# Changing a nanobody against a bacterial DUF5615 domain-containing protein

The target, a bacterial DUF5615 domain-containing protein: MTIRLYLDEDVRPLLATVLRSRGYDVLTAAEAGRTGEPDLNQLEYAASEGRAFVTHNIRDFQRLAKEYGQQGLRHGGIVFAPQMPFKDLLRLTLRMLSQVGEEAFQDRVEWLTRFHG

The starting nanobody, numbered sequentially along its chain: QVQLVESGGGLVQAGGSLRLSCAASGSVSSNDELGWYRQAPGKQRELVATIASEDYTYYADSVKGRFTISRDNAKNTVYLQMNSLKPEDTAVYYCRHYSNSRGRIGDYWGQGTQVTVSS

All structures here are predictions, and each effect on binding is computed from them rather than measured.

## 1. Glu54His

Glu54, in the nanobody's CDR2, rests against target Pro85. What happens if it becomes histidine?

The change is predicted to be strongly deleterious, so the starting design stays. The mutant cannot be placed reliably on the target, which leaves the cause uncertain, though losing the negative charge may matter.

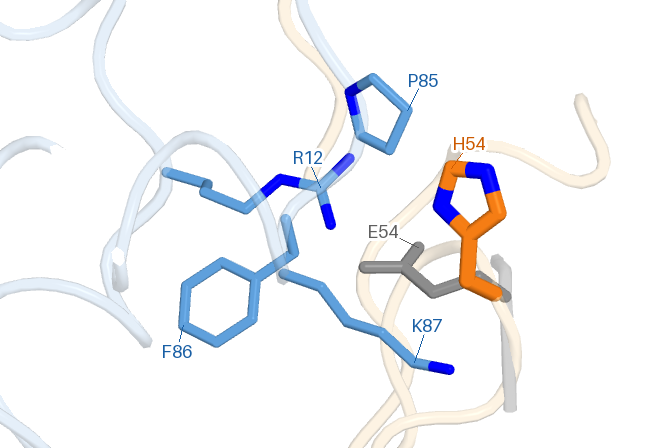
Glu54His laid onto the earlier pose, with the old side chain gray, the new one orange, and target Arg12, Pro85, Phe86 and Lys87 blue. The close-ups each come from a single predicted structure, whose polar contacts are dashed; the text counts only contacts that most of the models share.

## 2. Tyr98Leu

In CDR3, Tyr98 hydrogen-bonds to the backbone of target Glu9 and Asp10 and lies against Arg12 and Pro13. How does leucine compare?

Leucine is computed to be highly unfavorable and is dropped. No dependable binding mode emerges. A shorter, branched side chain probably cannot cover this loop as a flat ring does.

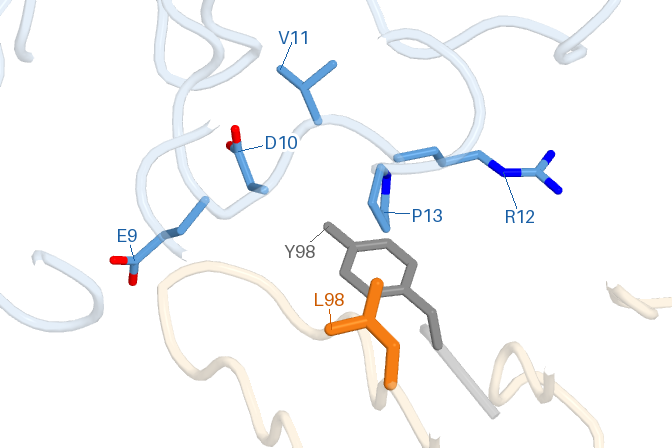
Tyr98Leu beside target Glu9 through Pro13.

## 3. Tyr98Phe

What if nanobody Tyr98 becomes phenylalanine, without the hydroxyl that bonds to the backbone of target Glu9 and Asp10?

This is predicted to be beneficial, and the mutant becomes the best design so far. Phe98 lies along target Asp10, Val11, Arg12 and Pro13. The ring's fit appears to matter more than the hydrogen bonds, which may not repay the cost of taking a hydroxyl out of water.

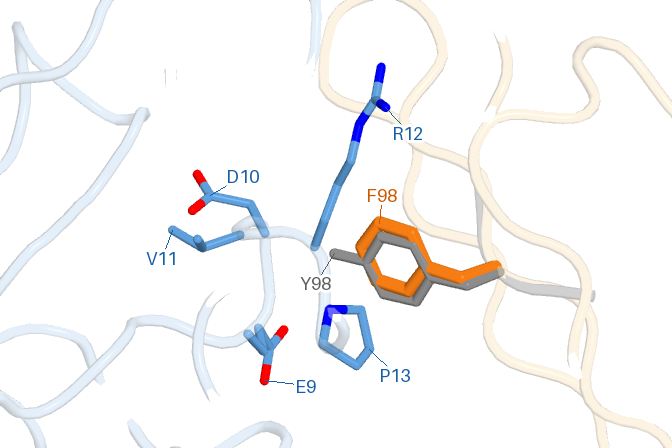
Tyr98Phe beside target Glu9 through Pro13.

## 4. Ser53Asp

Ser53 in CDR2 hydrogen-bonds to target Arg12. What does aspartate do here?

The change is computed to be favorable and is carried forward. Asp53 forms a salt bridge with Arg12 and a hydrogen bond to the backbone of target Phe86. Nanobody Ala52 also meets Phe86, while Glu54 leaves target Pro85. Pairing opposite charges plausibly accounts for the gain.

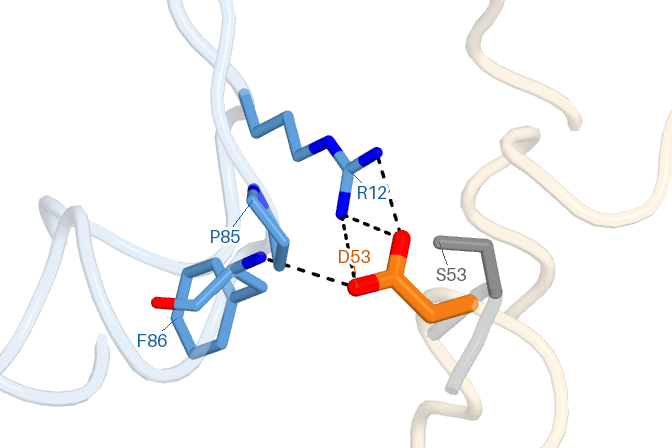
Ser53Asp with target Arg12, Pro85 and Phe86.

## 5. Asp53Trp

Nanobody Asp53 now engages target Arg12 and the Phe86 backbone. How does tryptophan fare in its place?

It is predicted to be strongly deleterious, and Asp53 stays. Trp53 finds no lasting partner, and nanobody Ala52 loses target Phe86, although Glu54 returns to target Pro85. Bulk seems a poor substitute for a small polar group that can bond to arginine.

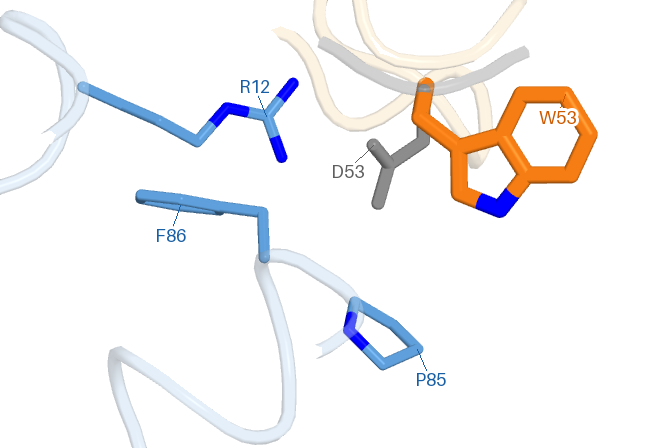
Asp53Trp with target Arg12, Pro85 and Phe86.

## 6. Tyr56Phe

Tyr56 in CDR2 sits against target Leu14, Phe86 and Lys87. What follows from removing its hydroxyl?

The change is predicted to be neutral, and tyrosine is retained. Phe56 keeps those contacts and adds target Leu90, while nanobody Glu33 loses touch with target Pro13. The ring apparently does most of the work.

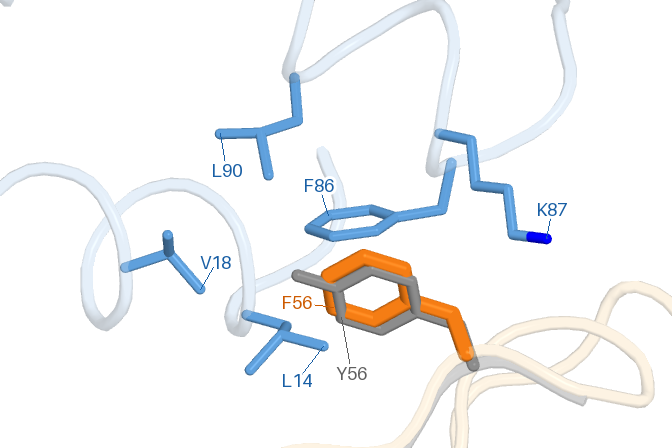
Tyr56Phe among target Leu14, Val18, Phe86, Lys87 and Leu90.

## 7. Glu33Phe

Glu33 in CDR1 touches target Pro13 and Leu14 and hydrogen-bonds to the Leu14 backbone. What is the effect of phenylalanine?

Computed to be highly unfavorable, this mutant is set aside. It yields no trustworthy complex. One likely factor is that phenylalanine cannot replace a carboxylate as the acceptor for a backbone NH.

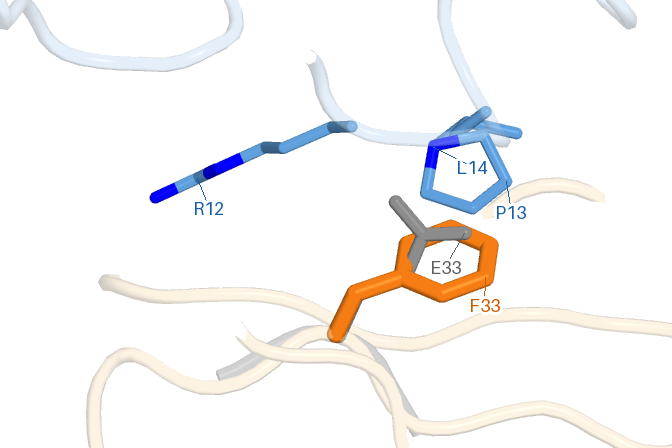
Glu33Phe laid onto the earlier pose, near target Arg12, Pro13 and Leu14.

## 8. Asn100Asp

Asn100 in CDR3 hydrogen-bonds to the backbone of target Asp10. What if its amide becomes a carboxylate?

The effect is predicted to be neutral, so Asn100 remains. Asp100 hydrogen-bonds to target Gln83 but sits near the negative charge of Asp10. The new bond may offset both the repulsion and the lost backbone bond.

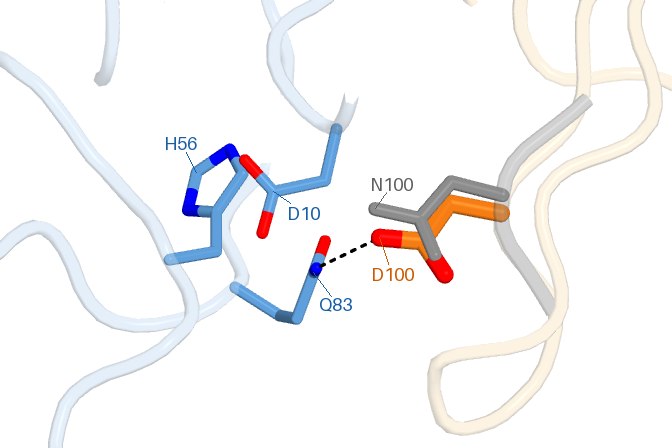
Asn100Asp with target Asp10, His56 and Gln83.

## 9. Arg96Glu

Arg96 in CDR3 leans on target Pro13. How does the design respond to reversing its charge?

The reversal is computed to be unfavorable and is not kept. Glu96 has no consistent target contact, and nanobody Glu33 also loses Pro13. New contacts from nanobody Asp53 to target Pro85, and from Asn100 to target Asp10 and Gln83, do not compensate. Arginine's reach may help enclose the proline.

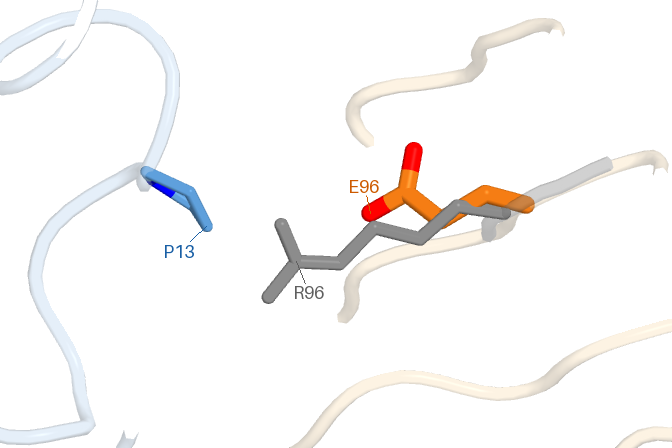
Arg96Glu near target Pro13.

## 10. Glu33Tyr

Nanobody Glu33 contacts target Pro13 and Leu14, bonding to the latter's backbone. What about tyrosine, a ring with a polar tip?

Tyrosine is predicted to be strongly deleterious, and Glu33 stays. The mutant's placement is too uncertain to give contacts. Together with the phenylalanine result, this suggests that the site needs glutamate's charge or slimmer shape.

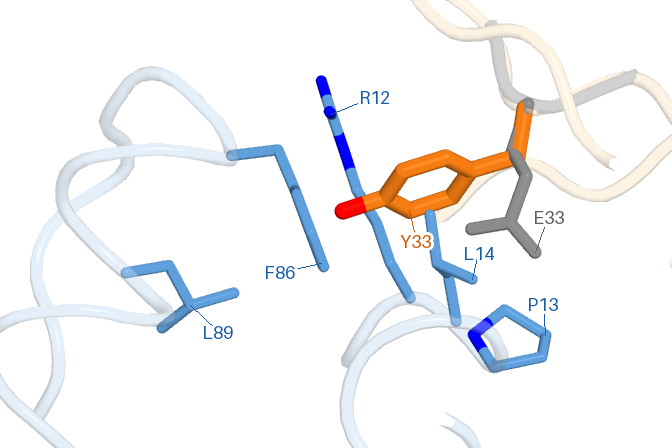
Glu33Tyr laid onto the earlier pose, near target Arg12, Pro13, Leu14, Phe86 and Leu89.

## 11. Phe98Leu

Nanobody Phe98 covers target Asp10 through Pro13. With Asp53 now in CDR2, how does leucine perform here?

The change is computed to be highly unfavorable, so Phe98 is kept. As in the earlier leucine mutant, no convincing arrangement appears. Hydrophobicity alone seems insufficient without an aromatic face.

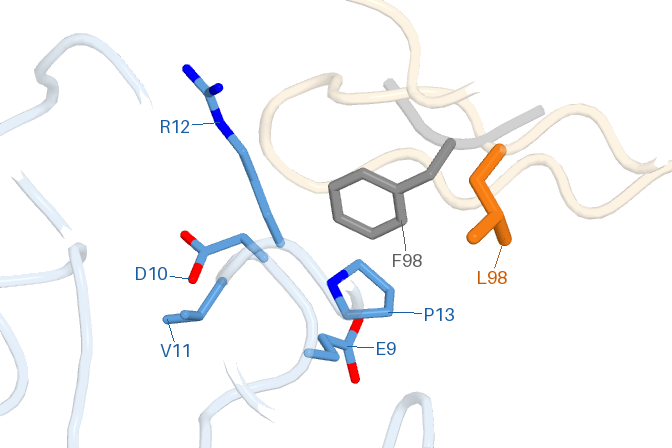
Phe98Leu beside target Glu9 through Pro13.

## 12. Tyr56His

What happens when histidine replaces nanobody Tyr56 against target Leu14, Phe86 and Lys87?

This is predicted to be strongly deleterious, leaving the best design so far unchanged. With no reliable complex, contacts cannot explain the result. Histidine's smaller, more polar ring may be a poor match for this largely hydrophobic patch.

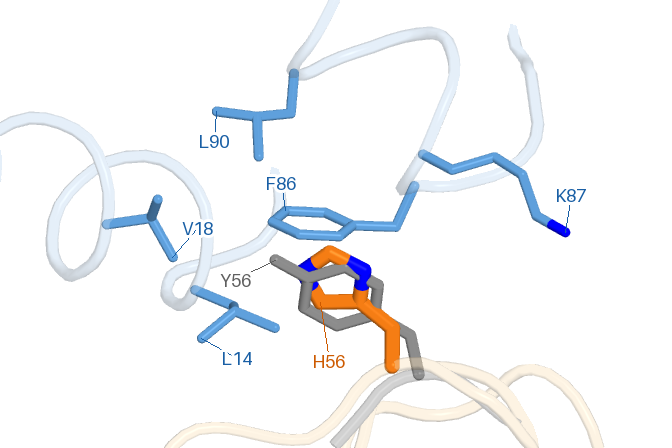
Tyr56His among target Leu14, Val18, Phe86, Lys87 and Leu90.

## 13. Ile105Asn

Ile105 in CDR3 touches target Asp10. What does a polar asparagine do instead?

Asparagine is predicted to be neutral and is not adopted. Asn105 makes no persistent target contact, while nanobody Asn100 gains a hydrogen bond to target Gln83. The isoleucine contact is probably minor or easily offset.

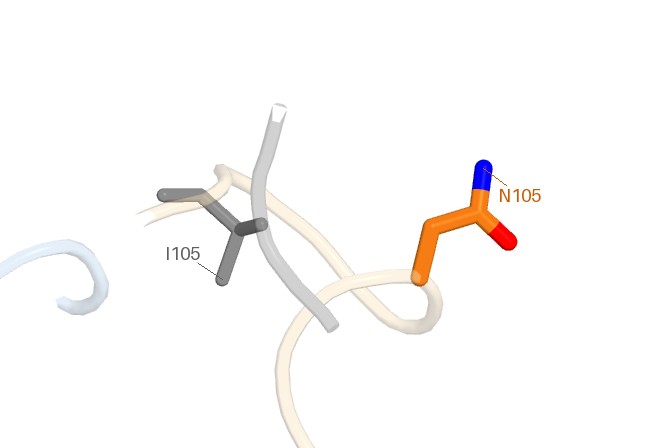
Ile105Asn, with the old nanobody laid onto the new pose and no target residue close enough to draw.

## 14. Glu54Asp

In the best design so far, nanobody Glu54 has no stable contact with the target. What comes of shortening it by one carbon?

The change is computed to be favorable and is kept. Asp54 nestles against target Pro85, Phe86 and Lys87 and hydrogen-bonds to the backbone of the last two, while nanobody Asp53 gives up its Phe86 bond. Nanobody Asp32, Tyr56 and Tyr58 gain contacts with target Arg12, Val18 and Ser21, respectively. The shorter side chain likely sets its carboxylate by the free NH groups at the start of a helix, a classic site for aspartate.

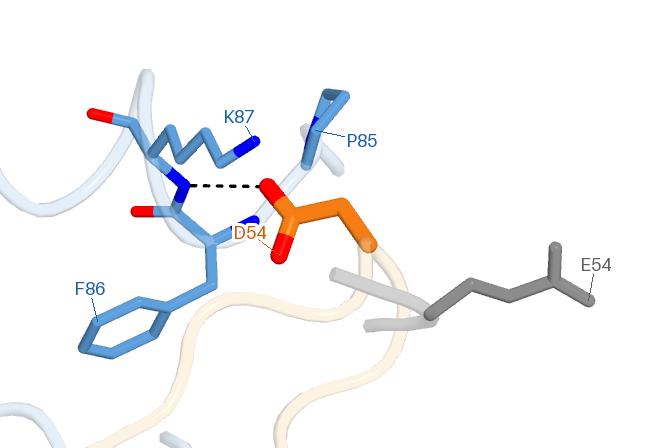
Glu54Asp, with the old nanobody laid onto the new pose, beside target Pro85, Phe86 and Lys87.

## 15. Tyr56Asp

Nanobody Tyr56 now meets target Leu14, Val18, Phe86, Lys87 and Leu90. How does aspartate fare among them?

It is predicted to be strongly deleterious and is discarded. Asp56 only grazes Lys87, and nanobody Asp32, Glu33 and Asp54 lose target Arg12, Pro13 and Pro85, respectively. Any attraction to the lysine seems too small to replace the ring's hydrophobic packing.

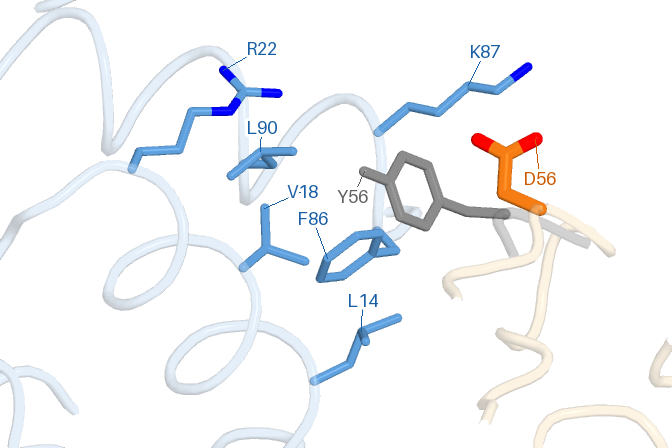
Tyr56Asp with target Leu14, Val18, Arg22, Phe86, Lys87 and Leu90.

## 16. Tyr56Leu

What if nonpolar leucine takes over from nanobody Tyr56 against target Leu14, Val18, Phe86, Lys87 and Leu90?

Leucine is computed to be highly unfavorable, so tyrosine stays. Leu56 reaches only Phe86, and nanobody Asp32, Ala52 and Asp54 lose packing against target Arg12, Phe86 and Pro85, respectively. Spanning the two target helices appears to take a large, mostly nonpolar ring.

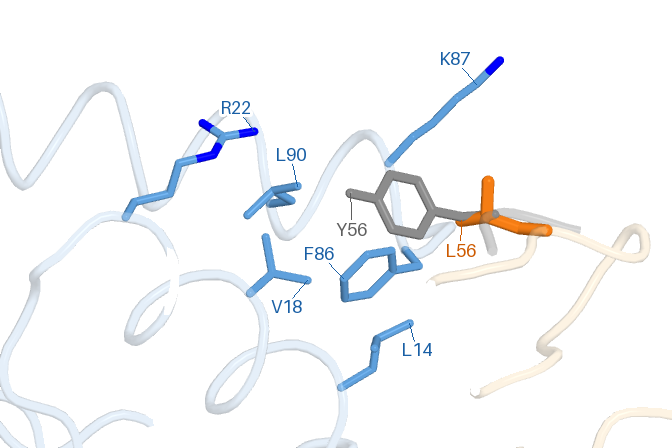
Tyr56Leu with target Leu14, Val18, Arg22, Phe86, Lys87 and Leu90.

## What this target wants from a binder

The best design overall carries Ser53Asp, Glu54Asp and Tyr98Phe. Its interface is modelled with confidence, and its predicted binding is far more favorable than that of the starting nanobody.

Its sequence: QVQLVESGGGLVQAGGSLRLSCAASGSVSSNDELGWYRQAPGKQRELVATIADDDYTYYADSVKGRFTISRDNAKNTVYLQMNSLKPEDTAVYYCRHFSNSRGRIGDYWGQGTQVTVSS

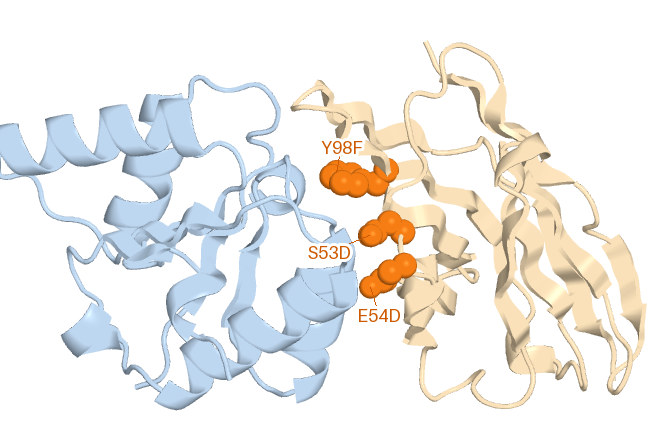
The final complex, with the target pale blue, the nanobody pale orange and the changed side chains as orange spheres.

The predictions favor two aromatic anchors on the nanobody. At position 98, phenylalanine does better than tyrosine along target Asp10 through Pro13. At position 56, tyrosine or phenylalanine suits the hydrophobic patch around target Leu14, Phe86 and Leu90.

They also favor three well-placed nanobody acids: Glu33 at the backbone of target Leu14, Asp53 paired with target Arg12, and the short Asp54 at the backbone of target Phe86 and Lys87. Nanobody Arg96 is worth keeping beside target Pro13, whereas positions 100 and 105 each tolerate the one change tried. Nanobody Leu47, Thr50 and Tyr58 line the target helix that includes Leu14 and Thr17, but remain untested.

The changes to avoid, by these predictions, are leucine at either aromatic anchor, histidine or aspartate at 56, phenylalanine or tyrosine at 33, tryptophan at 53, histidine at 54 and glutamate at 96.